Client: The target is large ribosomal subunit protein bL9c from Ceramiales.

Target sequence: MVKKKIEVILKKDCANIGNKNKLIKVNRGYAFNYLIPNEIAEIATKNKIKHLNMFQIIQENKLQDNQIKAEQLENNLKKIKKITVFKKVGDENYIFGNINEKDIIERILKFTGIKLNKKQIKIPSIKQIGSFQIEINLFDNKFCQLKLNIIPINI

Starting minibinder: SDDDEDDVSNKKMKKLLTKLVRMLVEMMEEPNISSGKLKMILKVVDILLKIVPKVLPKDKKIMKVFMDVLDDLEEQAKLLQ

A model of the two together, with the target as the first chain:
């Protein structure tokens, strides 16, 4: 006796079966006695498959756009390599105030044409002149290191 | 009074040095910098590398920071040529 299989779309992540929104073929009994009653899956109608495919294409395009932006930013940041900031210093070469993310954003914008958000830039605690590393989020969880030089203006 | 004149002249030289280095840093941050500007930057950096130790001999950490920035400018200008 040949058991019939039906197509269902997963409504939630399910271990050893698949991720949410995956189209799978399963035995009819498994679908109707377990997956559908427990709201783990739904029957894959033609319209639901069409909407699922459209959703996946949109998500793939977003990922590709973010990867392109990250690559462009990374390539341009490799060209500058370093940002130099001039600060007033007091005793023992301690700087006055903090390093401003706004100045770094404006310099990157001038060189790359890409305006970063303050949240994309992570600056360590800098209290003296010297050379430091800052971290830049390149979109989509990619990161780049950039050298930050702090030079005194009142020597 | 001779010590006062030397001190004022050295202070003026430090200000000029800082302005020149700042100007060079800002020029290197321009998009699509010309080959002519890169050659000028390399000539000025070469001169400043000789001058900084003479102007800042007692300020070792400040001298090191200026020398490091000048070395970085030289490296970047050669790379972009």
């Amino acid at each position: 006796m040949v058991k019939k299989k039906i197509e269902v779309i997963l409504k939630k992540d399910c271990a050893n079966i698949g991720n949410k929104n995956k189209l799978i073929k399963v035995n009819r009994g498994y679908a109707f006695n377990y997956l559908i009653p427990n709201e783990i899956a739904e029957i894959a109608t033609k319209n639901k498959i069409k909407h699922l495919n459209m959703f996946q294409i949109i998500q793939e395009n977003k990922l590709q756009d973010n990867q392109i932006k990250a690559e462009q930013l990374e390539n341009n940041l490799k060209k500058i390599k370093k940002i130099t900031v001039f600060k007033k210093v007091g005793d023992e070469n301690y700087i006055f105030g903090n390093i401003n993310e706004k100045d770094i954003i404006e310099r990157i914008l001038k060189f790359t044409g890409i305006k970063l958000n303050k949240k994309q830039i992570k600056i360590p605690s800098i209290k003296q002149i010297g050379s430091f590393q800052i971290e830049i989020n390149l979109f989509d969880n990619k990161f780049c290191q950039l050298k930050l030089n702090i030079i005194p203006i009142n020597i | 009074s001779d010590d006062d004149e030397d001190d004022v002249s050295n202070k003026k030289m430090k200000k000029l040095l800082t302005k020149l280095v700042r100007m060079l840093v800002e020029m290197m941050e321009e998009p699509n910098i010309s080959s002519g500007k890169l050659k000028m930057i390399l000539k000025v950096v070469d001169i400043l590398l000789k001058i900084v130790p003479k102007v800042l001999p007692k300020d070792k950490k400040i001298m090191k920071v200026f020398m490091d920035v000048l070395d970085d400018l030289e490296e970047q200008a050669k790379l972009l040529q």

Consultant: All structures and binding effects here are inferred by computation, not observed.

Client: How would you characterise the impact of K14E with Q76A on the bound state?

Consultant: It is predicted to be greatly destabilised. The binder's Lys14 and Gln76 originally rest against target Ile155 and Ile80. The variant has no reliable placement, so neither swap can be singled out.

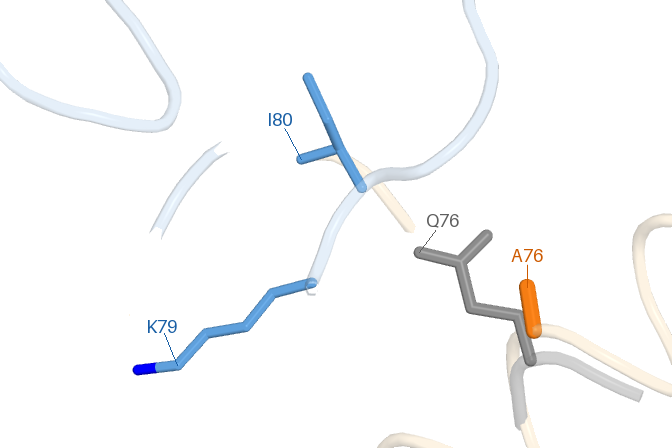
Q76A overlaid on the earlier pose near Lys79 and Ile80, with the old side chain gray, the new orange and target residues blue. Here and below, any dashes link polar atoms that lie close in one sampled model; the discussion ignores those that don't recur across predictions.

Client: Tell me whether F66Y with D72E affects binding.

Consultant: It seems to: predicted binding improves, making this the template. In the binder's third helix, Tyr66 keeps phenylalanine's contacts with target Ile151, Pro152 and Ile155, and adds a hydrogen bond to Pro152's backbone. Glu72 retains the links to target Lys147 and Asn149 but loses the Lys82 salt bridge. The added hydroxyl plausibly helps, though the swaps aren't separated.

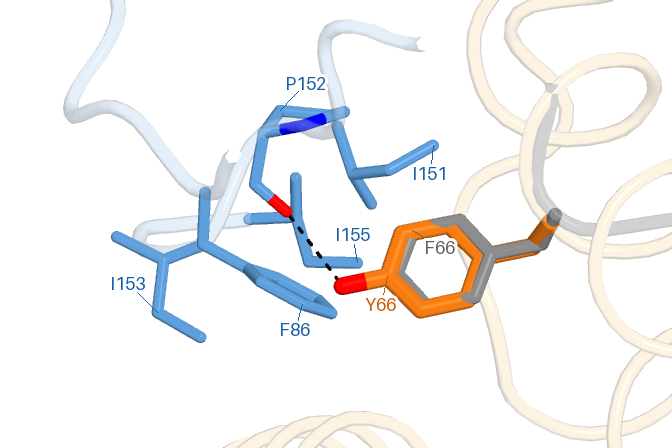
F66Y beside target Ile151, Pro152 and Ile155.

Client: Weaker or stronger: the binder with K14I, I62N, Y66R and E72N?

Consultant: Much weaker, in prediction, with no dependable pose. The template's Ile62 and Tyr66 cover target Pro152 and Ile155, while its Glu72 pairs with Lys147. Losing the ring and the charge together may be too costly.

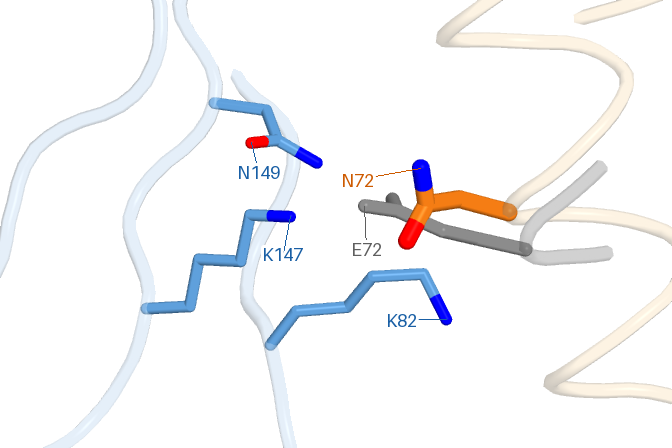
E72N overlaid on the earlier pose near target Lys82, Lys147 and Asn149.

Client: Assume E30P, V65R, E72P and Q76L were introduced. Is binding predicted to drop?

Consultant: Yes, sharply, and the docking is uncertain. Binder Val65 nestles against target Ile129 and Ile151, an awkward spot for charged arginine. Proline at 72 removes the salt-bridging group and could also distort the helix.

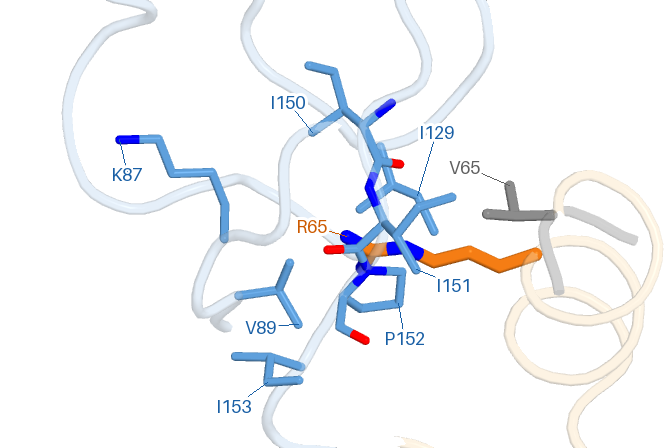
V65R overlaid on the earlier pose near target Ile129 and Ile151.

Client: Does the E29S variant still hold onto the target as well as before?

Consultant: No, it's expected to hold less well. Glu29, in the binder's first helix, forms a salt bridge with target Arg107. Short, neutral serine only grazes that area, which probably explains the loss.

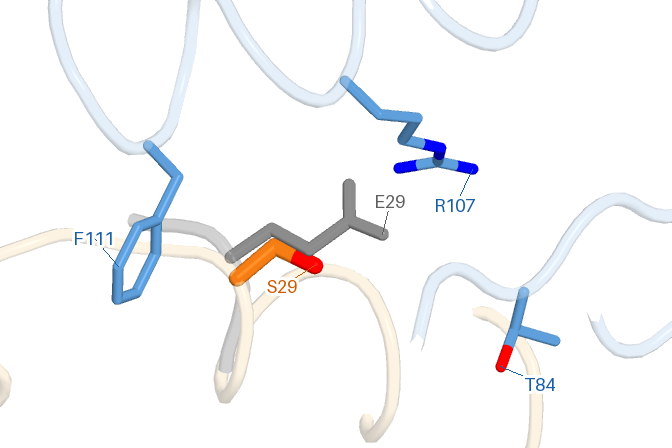
E29S beside target Thr84, Arg107 and Phe111.

Client: What is the impact of I62Q on the bound state?

Consultant: It is predicted to be stabilised, and this becomes the template. Binder Gln62 preserves isoleucine's contacts with target Asn93, Pro152 and Ile155 while adding a hydrogen bond to Asn93. A long side chain with a polar tip seems to suit this mixed surface.

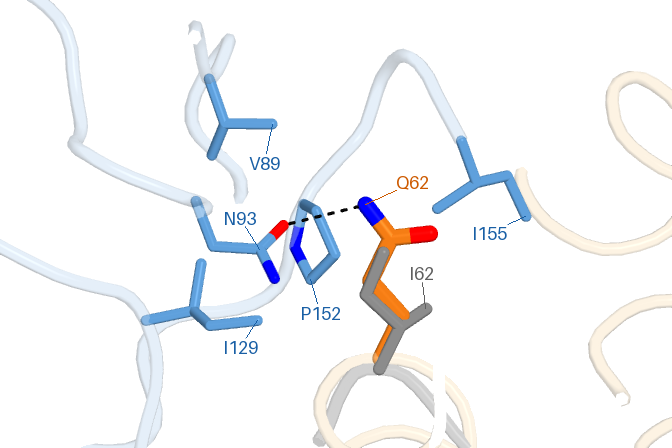
I62Q beside target Asn93, Pro152 and Ile155.

Client: Tell me whether E29S with K61M affects binding.

Consultant: It doesn't appear to in the predictions, so the template stays. Binder Met61 trades lysine's hydrogen bond to target Gln128 for contact with Asn93 and Gln128, still touching Ile129. Serine may cost less here because this template's Glu29 only brushes Arg107, and binder Glu26 gains salt bridges to target Arg107 and Lys110.

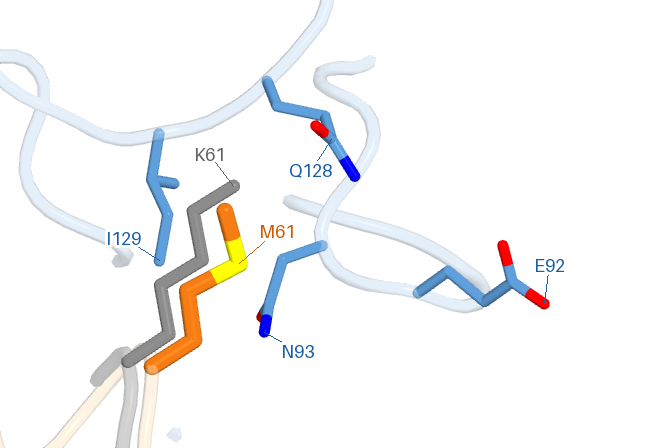
K61M beside target Asn93, Gln128 and Ile129.

Client: Weaker or stronger with L56F, K61P, E72S and Q76D?

Consultant: Far weaker, as modelled. Binder positions 56 and 61 lose their hold on target Ile155 and Ile129, and Ser72 loses the bonds to Lys147 and Asn149. Asp76 gains a salt bridge to target Lys82, apparently too little compensation.

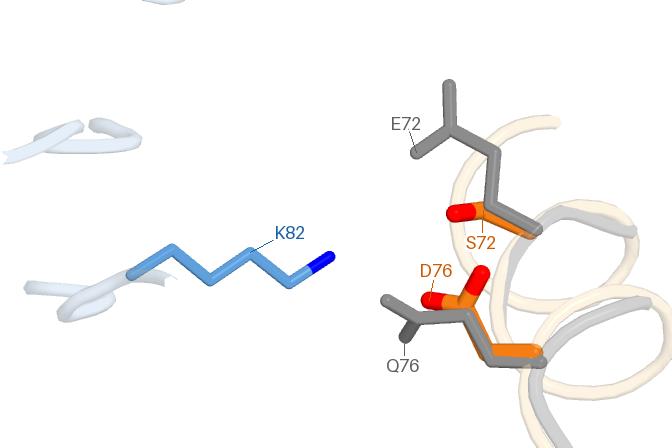
E72S and Q76D near target Lys82, with the old binder overlaid on the new pose.

Client: Assume L17N and E29Q were introduced. Is binding predicted to drop?

Consultant: Yes, steeply. Binder Gln29 gains a hydrogen bond to target Arg107, while Asn17 loses only leucine's faint touch on Ile155. These contacts hardly explain the drop; replacing a hydrophobic residue might disturb the binder's own fold.

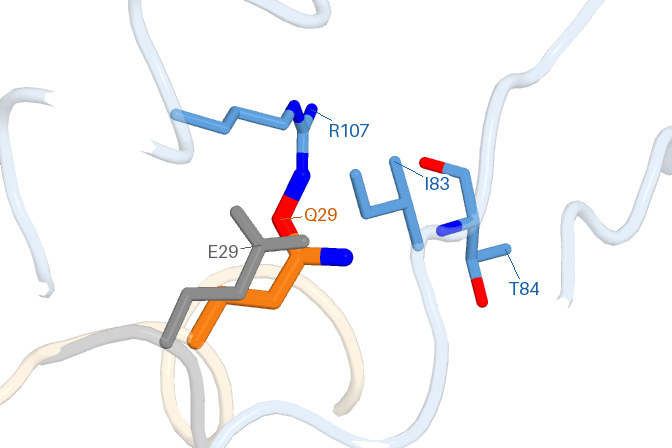
E29Q beside target Ile83, Thr84 and Arg107.

Client: Does the variant with K14V and Y66D hold on as well as before?

Consultant: No, it's predicted to hold far less well, with no trustworthy pose. Both binder positions touch target Ile155 in the template. I suspect Asp66, which puts a small charged group where a ring covers hydrophobic surface, but it isn't isolated.

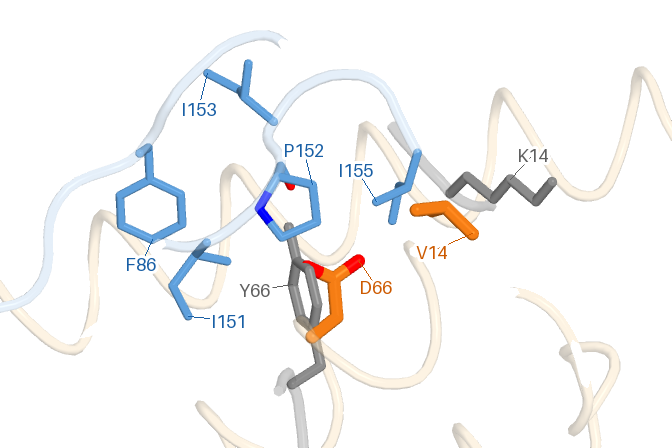
Y66D and K14V overlaid on the earlier pose near target Ile151, Pro152 and Ile155.

Client: How would you characterise the impact of T18D with E72Q?

Consultant: The modelled complex is strongly destabilised. Binder Gln72 keeps the hydrogen bond to target Asn149 but cannot form the Lys147 salt bridge. Asp18 still touches target Ile153, now setting a charge against it, and several binder residues let go of Ile155. Either swap could be responsible.

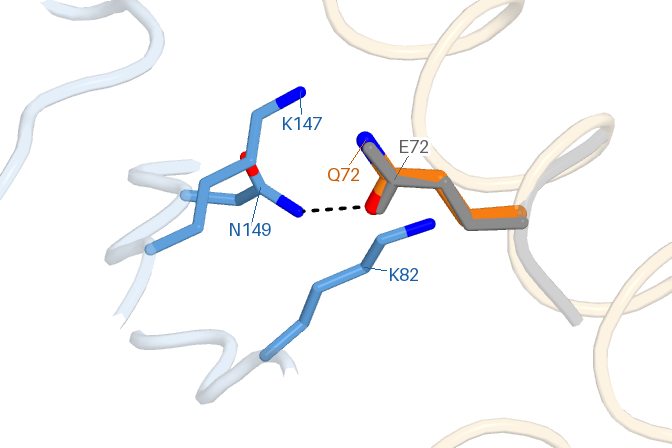
E72Q beside target Lys82, Lys147 and Asn149.

Client: Tell me whether K14V, T18V, R22I and L56W affect binding.

Consultant: They seem to: predicted binding weakens. Binder Val14 and Trp56 still meet target Ile155, and Ile22 still meets Phe86, but Val18 only skims Ile153. Binder Gln62 also loses its packing against Asn93 and Ile155, so greasier side chains don't necessarily fit better.

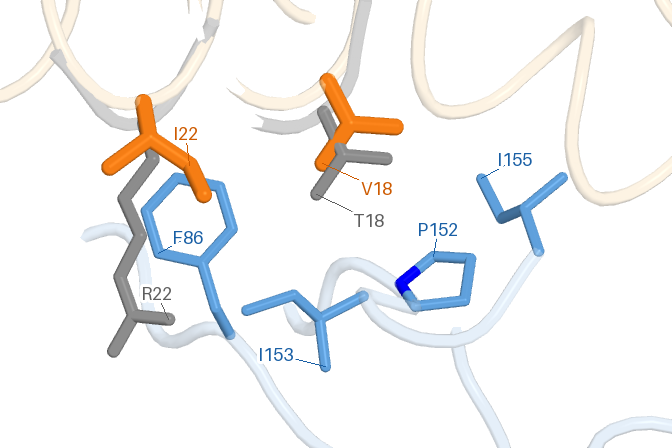
T18V and R22I beside target Phe86, Ile153 and Ile155.

Client: Weaker or stronger with V21T, P57R, K61M and D71S?

Consultant: Stronger, by prediction, and this becomes the template. Binder Met61 again lies across target Asn93, Gln128 and Ile129. Thr21 touches target Phe86 as valine did, and positions 57 and 71 make no lasting contact before or after. Methionine's broader contact may help, but it brought no net gain alongside E29S, so the credit remains open.

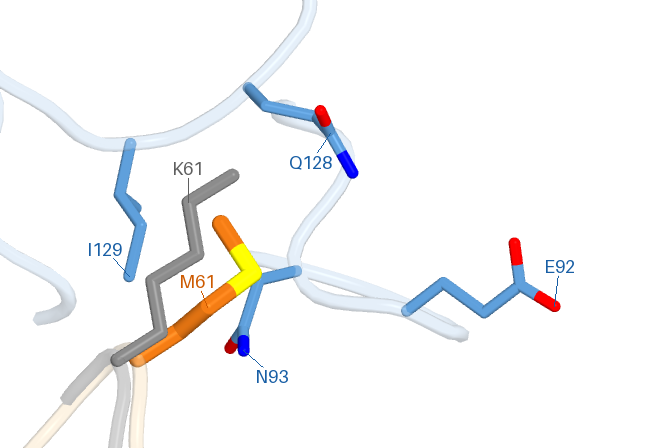
K61M beside target Asn93, Gln128 and Ile129.

Client: Assume E29V and Q62D were introduced. Is binding predicted to drop?

Consultant: Yes, heavily, with no convincing placement. Binder Val29 cannot keep this template's salt bridge to target Arg107. Asp62 is shorter than glutamine and charged, perhaps a poor match for target Pro152 and Ile155.

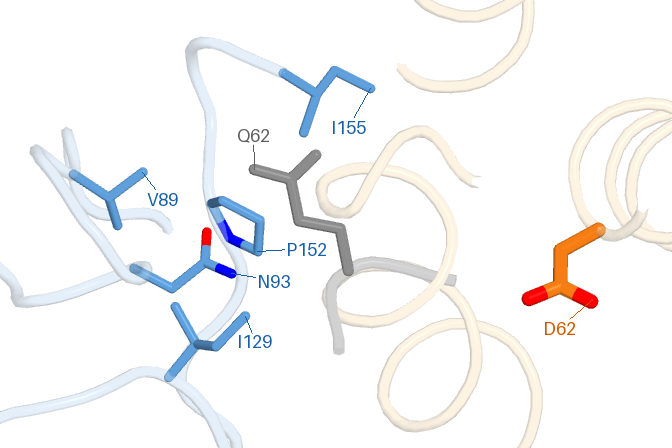
Q62D overlaid on the earlier pose near target Asn93, Pro152 and Ile155.

Client: Does the variant with Y66V and E72D hold on as well as before?

Consultant: No, its predicted hold is much poorer. Binder Val66 only grazes target Ile151, losing Pro152 and Ile155. Asp72 gives up the Asn149 hydrogen bond but forms salt bridges with target Lys82 and Lys147, so the missing ring looks the likelier cause.

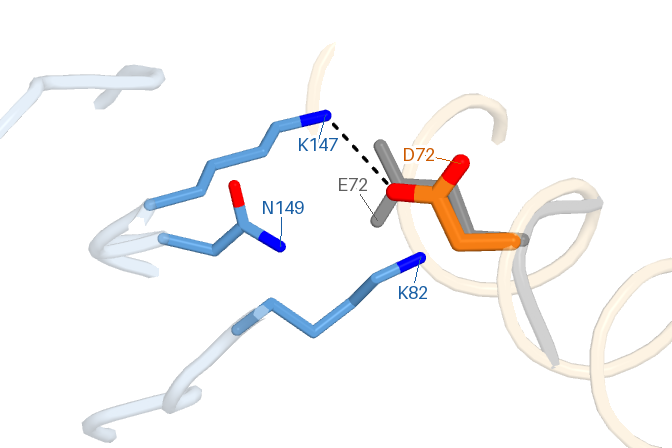
E72D beside target Lys82, Lys147 and Asn149.

Client: What is the impact of D68T on the bound state?

Consultant: It is essentially unaltered in prediction, so the template stays. Binder Asp68 has no persistent contact, and threonine merely brushes target Ser131, Lys147 and Asn149, suggesting a peripheral position.

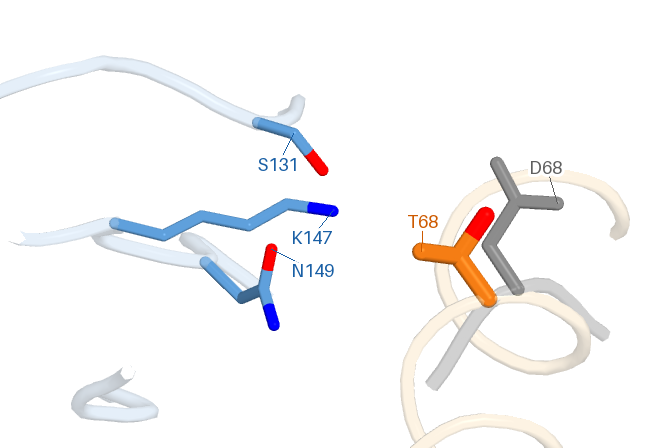
D68T beside target Ser131, Lys147 and Asn149.

Client: Which design comes out best overall?

Consultant: The one carrying V21T, P57R, K61M, I62Q, F66Y, D71S and D72E, predicted to bind far better than the start, with a confidently modelled interface.

Final sequence: SDDDEDDVSNKKMKKLLTKLTRMLVEMMEEPNISSGKLKMILKVVDILLKIVPKVLRKDKMQMKVYMDVLSELEEQAKLLQ

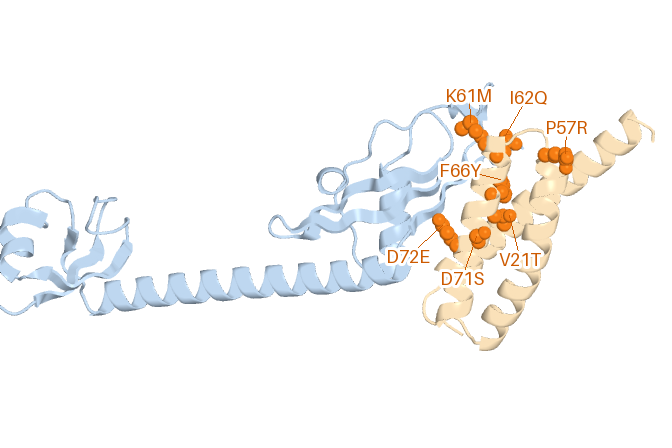
The final complex, target pale blue and binder pale orange, with side chains that differ from the start as orange spheres.

Client: What does this target want from a binder?

Consultant: The predictions favor covering its hydrophobic patch at Ile129, Ile151, Pro152 and Ile155, with polar bonds around the edges. On the binder, that means an aromatic ring at 66, preferably tyrosine, compact valines at 65 and 69, and glutamine at 62 reaching target Asn93. Methionine fits at 61. They also favor an acid at 72 for target Lys147, and one at or near 29 for Arg107. Binder Lys14, Leu17, Thr18 and Leu56 flank target Ile153 and Ile155, while Thr21, Arg22 and Val25 meet Phe86.

They disfavor removing the ring at 66, neutralising 72, adding charges against the hydrophobic patch and putting prolines in the third helix. Those warnings come from combined swaps, so each is an inference.